A binder for this site has to satisfy several kinds of chemistry at once. The target's surface here offers greasy and aromatic patches, an exposed strand edge whose backbone can hydrogen-bond, and positive and negative side chains lying not far apart. A side chain that suits one patch may be wasted, or repelled, at the next.

The target is a Fis family transcriptional regulator from a Deltaproteobacteria bacterium, and the binder is a minibinder of 63 residues. All structures and binding changes below are a computational model's predictions; none has been observed in an experiment.

Target sequence: MGHRSFACALIVVAACGTDPSGPGGGDDDDNPGAGEPAELMGITGAHNAVRADVDVEGMTWNTALAALATGFIADCAFEHSSSNERMGVAGFDYIGENLFSSGGFQPTGAQVTDAWASEKADYDYDSNSCNGVCGHYTQIVWRDSTDLGCAVKECNGGYIVSCEYGPGGNFNGQRPY

Starting binder sequence: MTTVYVYIEKDLVIIEFSFDDDEDLERDNGKDITLLVDKEEFKKIKKELKKAGLKPKYRKMKQ

In the starting model, the binder's third strand pairs through its backbone with target Leu99 and Ser101. Its helix lies near target Phe6 and Leu10, and its loop of residues 25 to 30 runs along target His80, Asn170 and Asn172. Target Glu119 and Asp122 supply negative charge, Arg4 and Arg86 positive. Each round tests one or two replacements on the working design, the best version so far.

Round 1: positions 25 and 31

Binder Leu25 and Lys31 sit in and just after the loop near target Asn172 and His80. What happens with p.Leu25Tyr and p.Lys31Ser together?

Result: the pair is predicted to be deleterious, so the working design stays as it is. Leu25 hydrogen-bonds to target Asn172 through its backbone, and Tyr25 makes no lasting contact. Residue 31 only grazes His80 before and after. Nearby, binder Gly30 loses its backbone hydrogen bond to His80. The bulkier tyrosine may disturb the loop, but the pair cannot be separated.

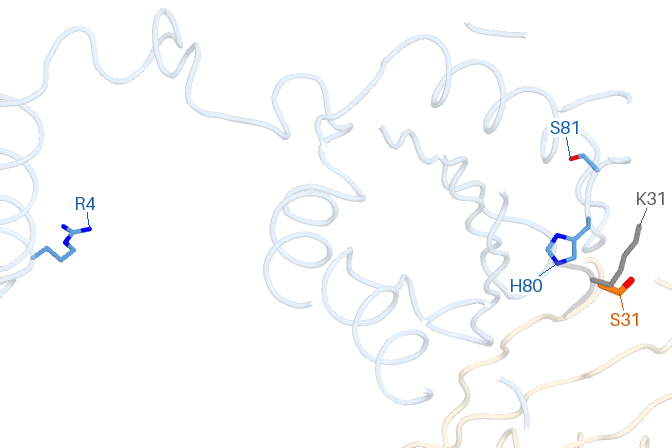
p.Lys31Ser near target Arg4, His80 and Ser81, with the old side chain gray, the new one orange and the target's residues blue. Here and below, any dashes link polar atoms that lie close in one sampled model; the text goes by what most predictions agree on, which may be fewer bonds.

Round 2: position 45

Binder Ile45 is on the helix, beside target Leu10. Does p.Ile45Leu, a swap between two greasy side chains of equal size, matter?

Result: predicted affinity is essentially unchanged, and the replacement is not carried forward. Ile45 touches Leu10 only lightly, while Leu45 packs against it. The likely reason is that the two side chains are so alike in size and polarity.

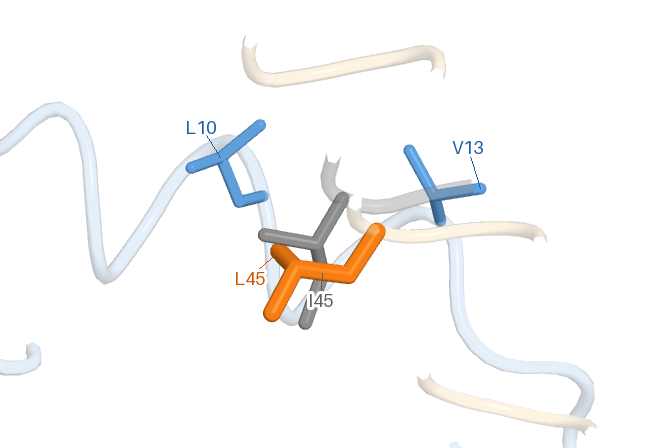
p.Ile45Leu near target Leu10 and Val13.

Round 3: positions 25 and 41

Leu25 is back, now tested as p.Leu25Ile alongside p.Glu41Ala at the start of the helix. Can the binder afford both?

Result: predicted binding is reduced, and the working design is kept. The backbone hydrogen bond from residue 25 to target Asn172 is again missing. Glu41 hydrogen-bonds through its side chain to the backbone of target Ala14 and Ala15; Ala41 keeps only the packing on Ala14. Alanine's side chain cannot hydrogen-bond, which may contribute, though the loss belongs to the pair.

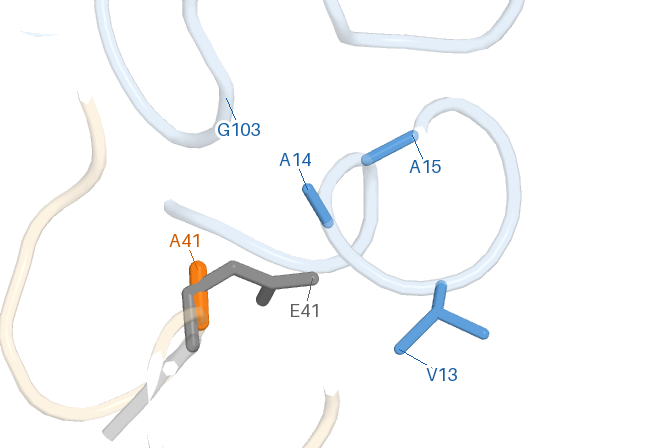
p.Glu41Ala near target Val13, Ala14, Ala15 and Gly103.

Round 4: positions 5 and 32

Tyr5 is on the binder's first strand and Asp32 on its third. How do p.Tyr5Ser and p.Asp32Glu fare together?

Result: this pair is expected to reduce affinity and is set aside. Tyr5 packs on target Gly132 and Val133, whereas Ser5 just brushes Gly132. Glu32 keeps the backbone hydrogen bonds to His80 and His136 and the packing on Val133, and its side chain gains a hydrogen bond to the backbone of Gly135. It also brings a negative charge close to target Glu119, a plausible cost. Which replacement matters more is unknown.

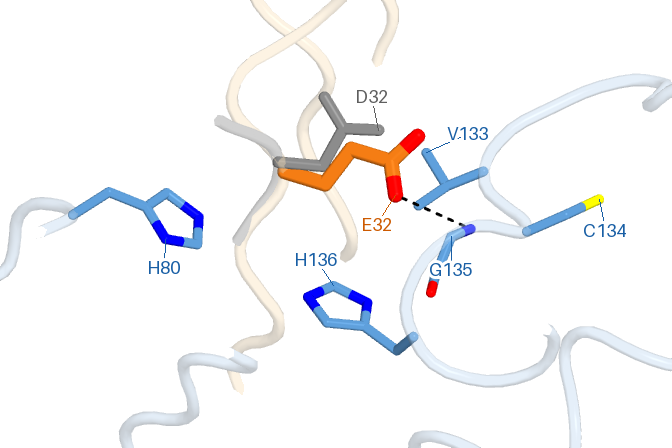
p.Asp32Glu near target His80, Val133, Cys134, Gly135 and His136.

Round 5: positions 31 and 59

Lys31 follows the loop, and Arg59 lies near the binder's tail, facing target Asp122. What do p.Lys31Ala and p.Arg59Glu do?

Result: predicted affinity decreases sharply, and neither is kept. Arg59 forms a salt bridge with Asp122 and hydrogen-bonds through its side chain to the backbone of Asn131. Lys31 has only a slight contact with His80. With both replaced, the model no longer settles on a trustworthy placement, so no new contacts can be read. Setting glutamate against Asp122 probably turns attraction into repulsion, but the pair was not split.

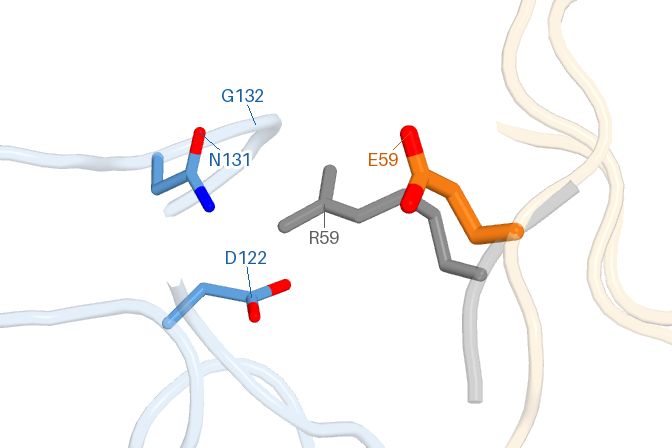
p.Arg59Glu near target Asp122, Asn131 and Gly132.

Round 6: position 36

Leu36 is on the third strand, between target Phe100 and Phe105. Is p.Leu36Val, which trims the side chain, a gain or a loss?

Result: the replacement is predicted to be beneficial, and Val36 joins the working design. Both side chains pack on Phe100 and Phe105, and both residues pair backbone to backbone with Ser101. With valine, that pairing also reaches Gly103. The smaller side chain may simply fit better here.

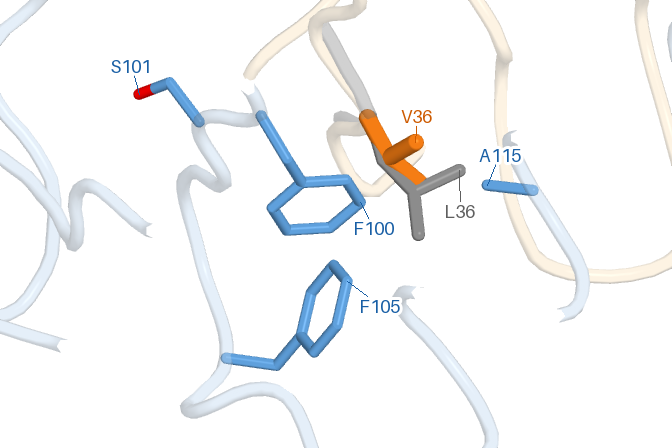
p.Leu36Val near target Phe100, Ser101, Phe105 and Ala115.

Round 7: position 27

Arg27 is in the loop, among target aromatics. Would p.Arg27Trp, aromatic itself, suit the place?

Result: predicted binding is reduced, and arginine stays. Arg27 packs on Tyr94 and Phe171; Trp27 packs on both and on Met87 too. Next door, however, binder Asp28 loses a backbone hydrogen bond to Asn172. The bulk of tryptophan may disturb the loop enough to outweigh the added packing.

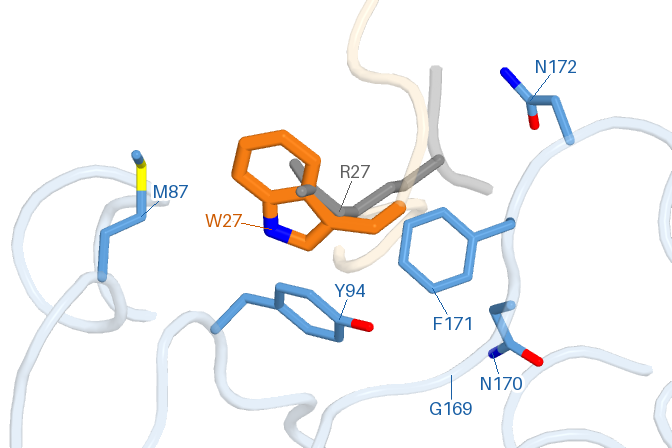
p.Arg27Trp near target Met87, Tyr94, Gly169, Asn170, Phe171 and Asn172.

Round 8: positions 16 and 28

Glu16, on the second strand, lies close to target Glu119, a like charge. Asp28 is in the loop. What follows from p.Glu16Ser and p.Asp28Asn?

Result: the pair is predicted to be strongly deleterious and is dropped. Glu16 packs on Glu119 and Val133 despite the shared charge. Asp28 uses its backbone to hydrogen-bond with Asn170 and Asn172. After the replacements the model finds no reliable placement, so the contacts cannot explain the fall or say which change drives it.

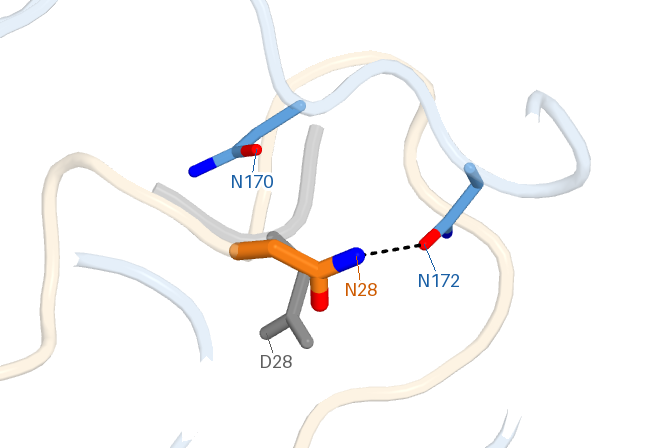
p.Asp28Asn near target Asn170 and Asn172.

Round 9: positions 32 and 38

Asp32 is tried again, this time as p.Asp32Gln, with p.Asp38Thr just beyond the third strand. Both remove a negative charge. Help or harm?

Result: the pair is expected to enhance affinity, and both are carried forward. Gln32 retains the backbone hydrogen bonds to His80 and His136 and the packing on Val133, and its side chain adds a hydrogen bond to the backbone of Gly135. Thr38 retains its backbone pairing with Gly103 and adds packing on Gly104. Binder Asn29 gains a backbone hydrogen bond to His80, while Asp28 loses one to Asn172. Glutamine can hydrogen-bond without adding charge near Glu119, which may help; the credit is shared.

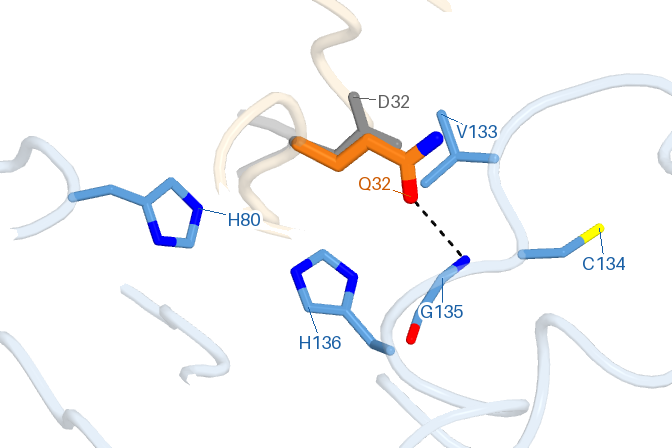
p.Asp32Gln near target His80, Val133, Cys134, Gly135 and His136.

Round 10: positions 29 and 62

Asn29 is in the loop and Lys62 near the tail. How does the working design take p.Asn29Arg and p.Lys62Thr?

Result: predicted affinity decreases, and both are rejected. Asn29 hydrogen-bonds to His80, Asn98 and the backbone of Glu97, and packs on Asn170. Arg29 merely grazes Asn128 and Asn172. Lys62 hydrogen-bonds to and packs on Ser118, while Thr62 barely reaches Ala121. The whole binder also shifts. Arginine is perhaps too long for asparagine's place, but the two effects are not separated.

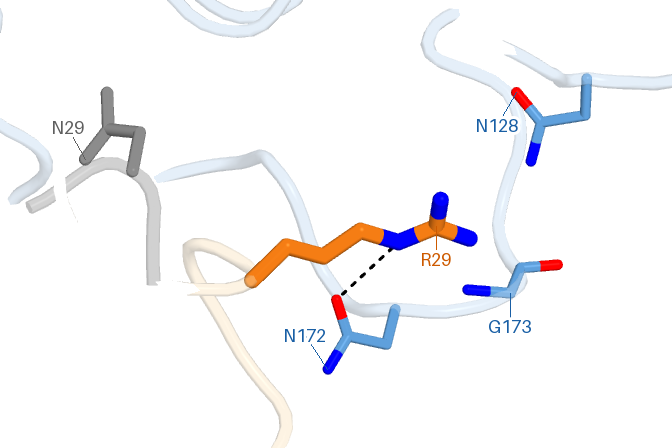
p.Asn29Arg near target Asn128, Asn172 and Gly173, with the old binder laid onto the new pose.

Round 11: positions 18 and 30

Ser18 is on the second strand near target Val133, and Gly30 is in the loop by His80. What do p.Ser18Val and p.Gly30Asn bring?

Result: predicted binding is improved, and both enter the working design. Ser18 hardly meets Val133; Val18 packs on it. Gly30 touches His80 lightly, whereas Asn30 packs on it, hydrogen-bonds to Ser83 and Arg86, and makes a backbone hydrogen bond to Arg4. Binder Phe19 now packs on Arg4, and Asp24 hydrogen-bonds to Ser83. Some contacts go, including the one from Gln32 to the backbone of Gly135. Asparagine offers a polar side chain where glycine has none, a likely but unisolated advantage.

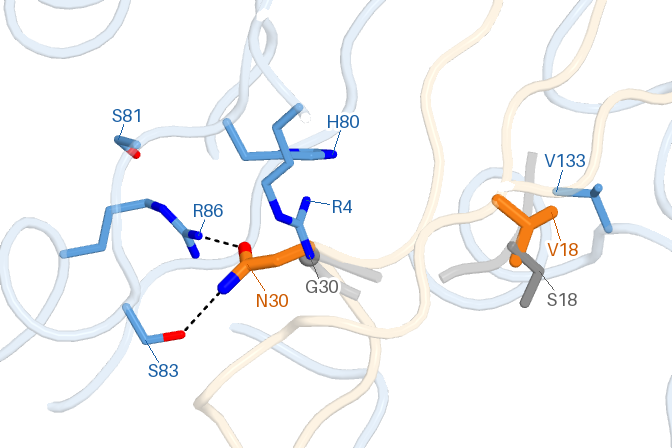
p.Gly30Asn and p.Ser18Val near target Arg4, His80, Ser81, Ser83, Arg86 and Val133.

Round 12: positions 17 and 33

Phe17 and Ile33 sit on neighboring strands and face greasy target residues. Can leucine replace both, as p.Phe17Leu and p.Ile33Leu?

Result: the pair is predicted to be deleterious, and the working design stands. Phe17 packs on Leu10, but Leu17 only skims Val133. Residue 33 packs on Phe78 and Leu99 either way. Phe19 loses Arg4 and Asp24 loses Ser83, while Asn29 gains contacts. Leucine may be too small to fill phenylalanine's place, though the pair is untested apart.

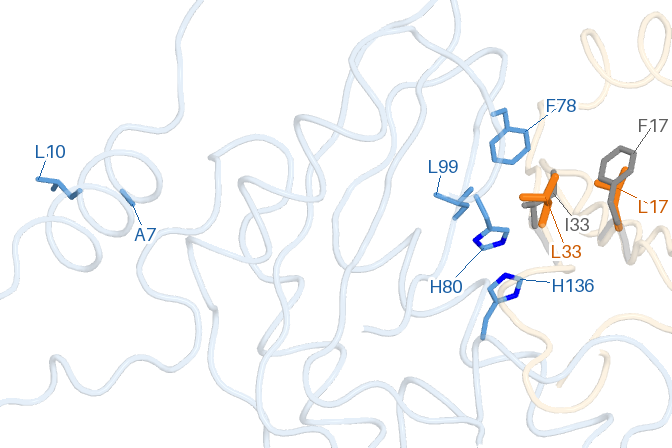
p.Ile33Leu and p.Phe17Leu near target Ala7, Leu10, Phe78, His80, Leu99 and His136.

Round 13: position 22

Asp22 is in the turn after the second strand, near target Arg4. Does p.Asp22Gln, similar in polarity but uncharged, do as well?

Result: predicted affinity decreases, and aspartate remains. Its contact with Arg4 is slight, and Gln22 has none that lasts. Asp24 and Arg27 also lose some packing, while Lys62 gains a hydrogen bond to Ser118. Losing a negative charge near a positive arginine is a reasonable explanation.

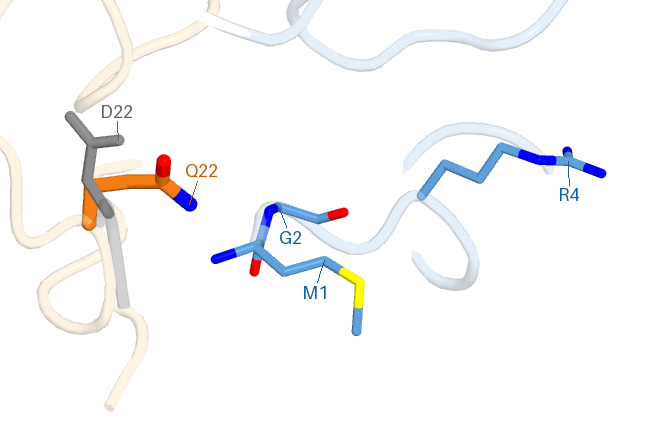
p.Asp22Gln near target Met1, Gly2 and Arg4.

Round 14: positions 30 and 36

Asn30 and Val36 both entered in earlier rounds. What if leucine takes both places, p.Asn30Leu and p.Val36Leu?

Result: predicted binding is greatly reduced, and neither is adopted. Leu30 packs on Arg86 and Glu97 but gives up the hydrogen bonds to Arg4, Ser83 and Arg86. Leu36 keeps every contact of Val36. The binder shifts, and Phe17, Val18 and Phe19 lose their packing. Leucine's side chain cannot hydrogen-bond, which may count at position 30, but the two are not tested singly.

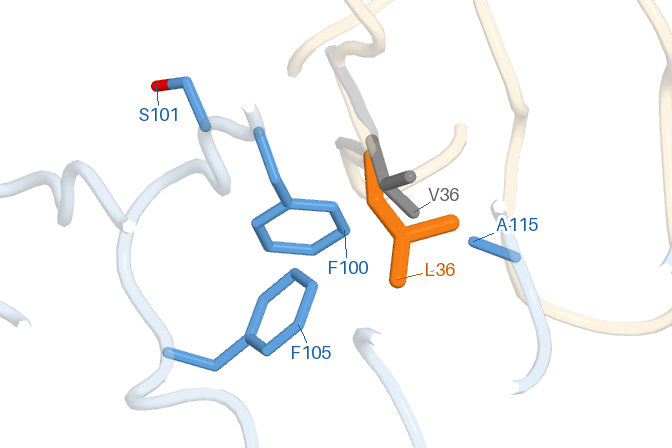
p.Val36Leu near target Phe100, Ser101, Phe105 and Ala115.

Round 15: positions 7 and 30

Tyr7, on the first strand, faces target Asp122. Asn30 faces target Arg86. How do p.Tyr7Val and p.Asn30Asp turn out?

Result: a large loss of affinity is predicted, and the pair is discarded. Tyr7 hydrogen-bonds to Asp122; Val7, which cannot, has no stable contact. Asp30 gains a salt bridge with Arg86 but loses Arg4, His80 and Ser83. Binder Asp21 loses its salt bridge with Arg4, and Asp24 its contacts with Ser83. The share of each replacement remains open.

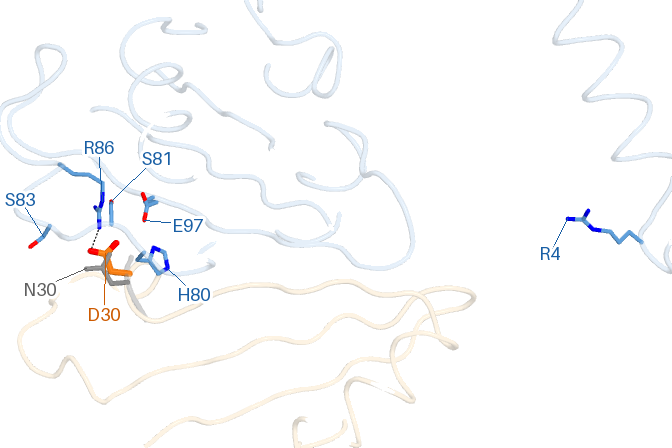
p.Asn30Asp near target Arg4, His80, Ser81, Ser83, Arg86 and Glu97.

Round 16: positions 24 and 33

Asp24 is in the loop by target Ser83, and Ile33 is on the third strand. Are p.Asp24Ala and p.Ile33Val tolerated?

Result: the pair is predicted to be markedly deleterious and goes no further. Asp24 hydrogen-bonds to and packs on Ser83, and Ala24 does neither. Val33 still packs on Phe78 and Leu99. Backbone hydrogen bonds from Leu25 and Asp28 to Asn172 and Asn170 vanish, as does the salt bridge between Asp21 and Arg4. Alanine's lack of a polar group is a likely factor, not an isolated one.

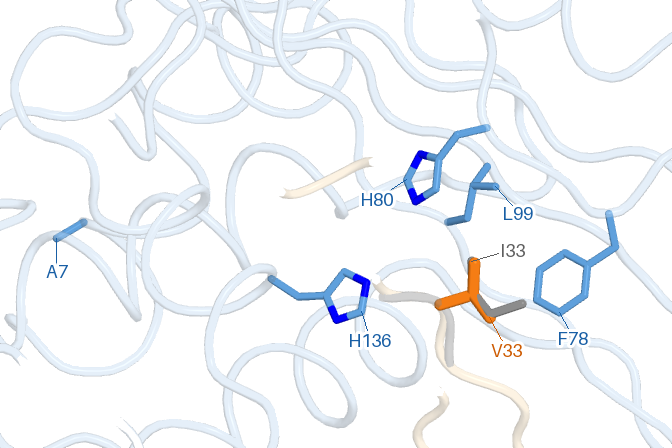
p.Ile33Val near target Ala7, Phe78, His80, Leu99 and His136.

Round 17: position 16

Glu16 returns, alone this time, as p.Glu16Gly. Is the binder better off without a negative charge beside Glu119?

Result: predicted affinity falls heavily, and glutamate stays. Glu16 packs on Glu119 and Val133; Gly16 keeps only a faint touch on Val133. Asp24 loses Ser83 and Leu35 loses Ser102, though Gln32 regains the backbone of Gly135. With no side chain, glycine cannot supply the packing, which seems to matter more than the like charge.

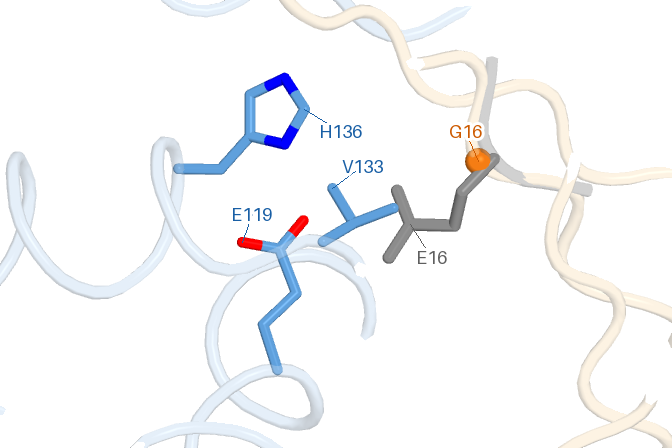
p.Glu16Gly near target Glu119, Val133 and His136.

Round 18: positions 5 and 32

Two strand positions return, as p.Tyr5Phe and p.Gln32Trp. What does the added aromatic bulk at position 32 do?

Result: the pair is expected to reduce affinity, and the working design is unchanged. Phe5 packs on Gly132 and Val133 just as Tyr5 does. Trp32 keeps the backbone hydrogen bonds to His80 and His136 but loses packing on His136. Val18 loses Val133, and Asn30 exchanges Ser83 for the backbone of Ser81. Tryptophan may be too large here, though the pair leaves room for doubt.

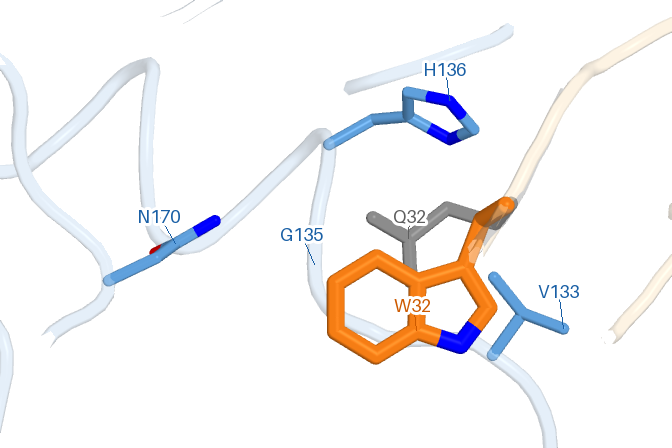
p.Gln32Trp near target Val133, Gly135, His136 and Asn170.

The overall best is the working design from round 11, which carries p.Ser18Val, p.Gly30Asn, p.Asp32Gln, p.Leu36Val and p.Asp38Thr. Its predicted binding is far better than the starting design's.

Final binder sequence: MTTVYVYIEKDLVIIEFVFDDDEDLERDNNKQITLVVTKEEFKKIKKELKKAGLKPKYRKMKQ

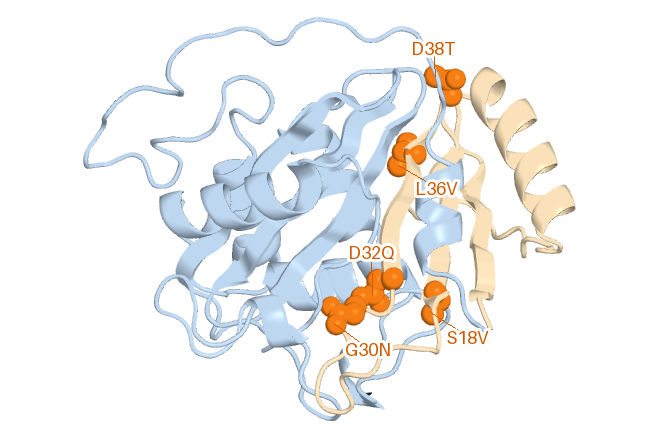
The whole final complex, with the target pale blue, the binder pale orange and the side chains that differ from the start as orange spheres.

What this target wants from a binder

The predictions favor a third strand that pairs with target Leu99, Ser101 and Gly103 and carries fitted, greasy side chains. Valine at 36 is the clearest case, since it was tested alone. Isoleucine at 33 and phenylalanine at 17 are worth keeping, though their replacements were tested only in pairs. Position 45 accepts isoleucine or leucine.

Around target Arg4, Ser83 and Arg86, they favor polar and negative side chains: aspartate at 22, supported by a single replacement, and, less certainly, aspartate at 24 and asparagine at 30. Near Asp122, arginine at 59 and tyrosine at 7 look well matched, again from paired tests.

At 32, uncharged glutamine appears in a favorable pair, glutamate and tryptophan in unfavorable ones. Glu16 is a warning against judging by charge alone: it sits beside Glu119, yet removing its side chain is costly.

In the loop, the predictions favor leaving Leu25 and Arg27 alone and treating Asn29 with care. Things to avoid are bulk that may disturb the loop's backbone hydrogen bonds, negative charge facing Asp122, and small side chains where packing is needed.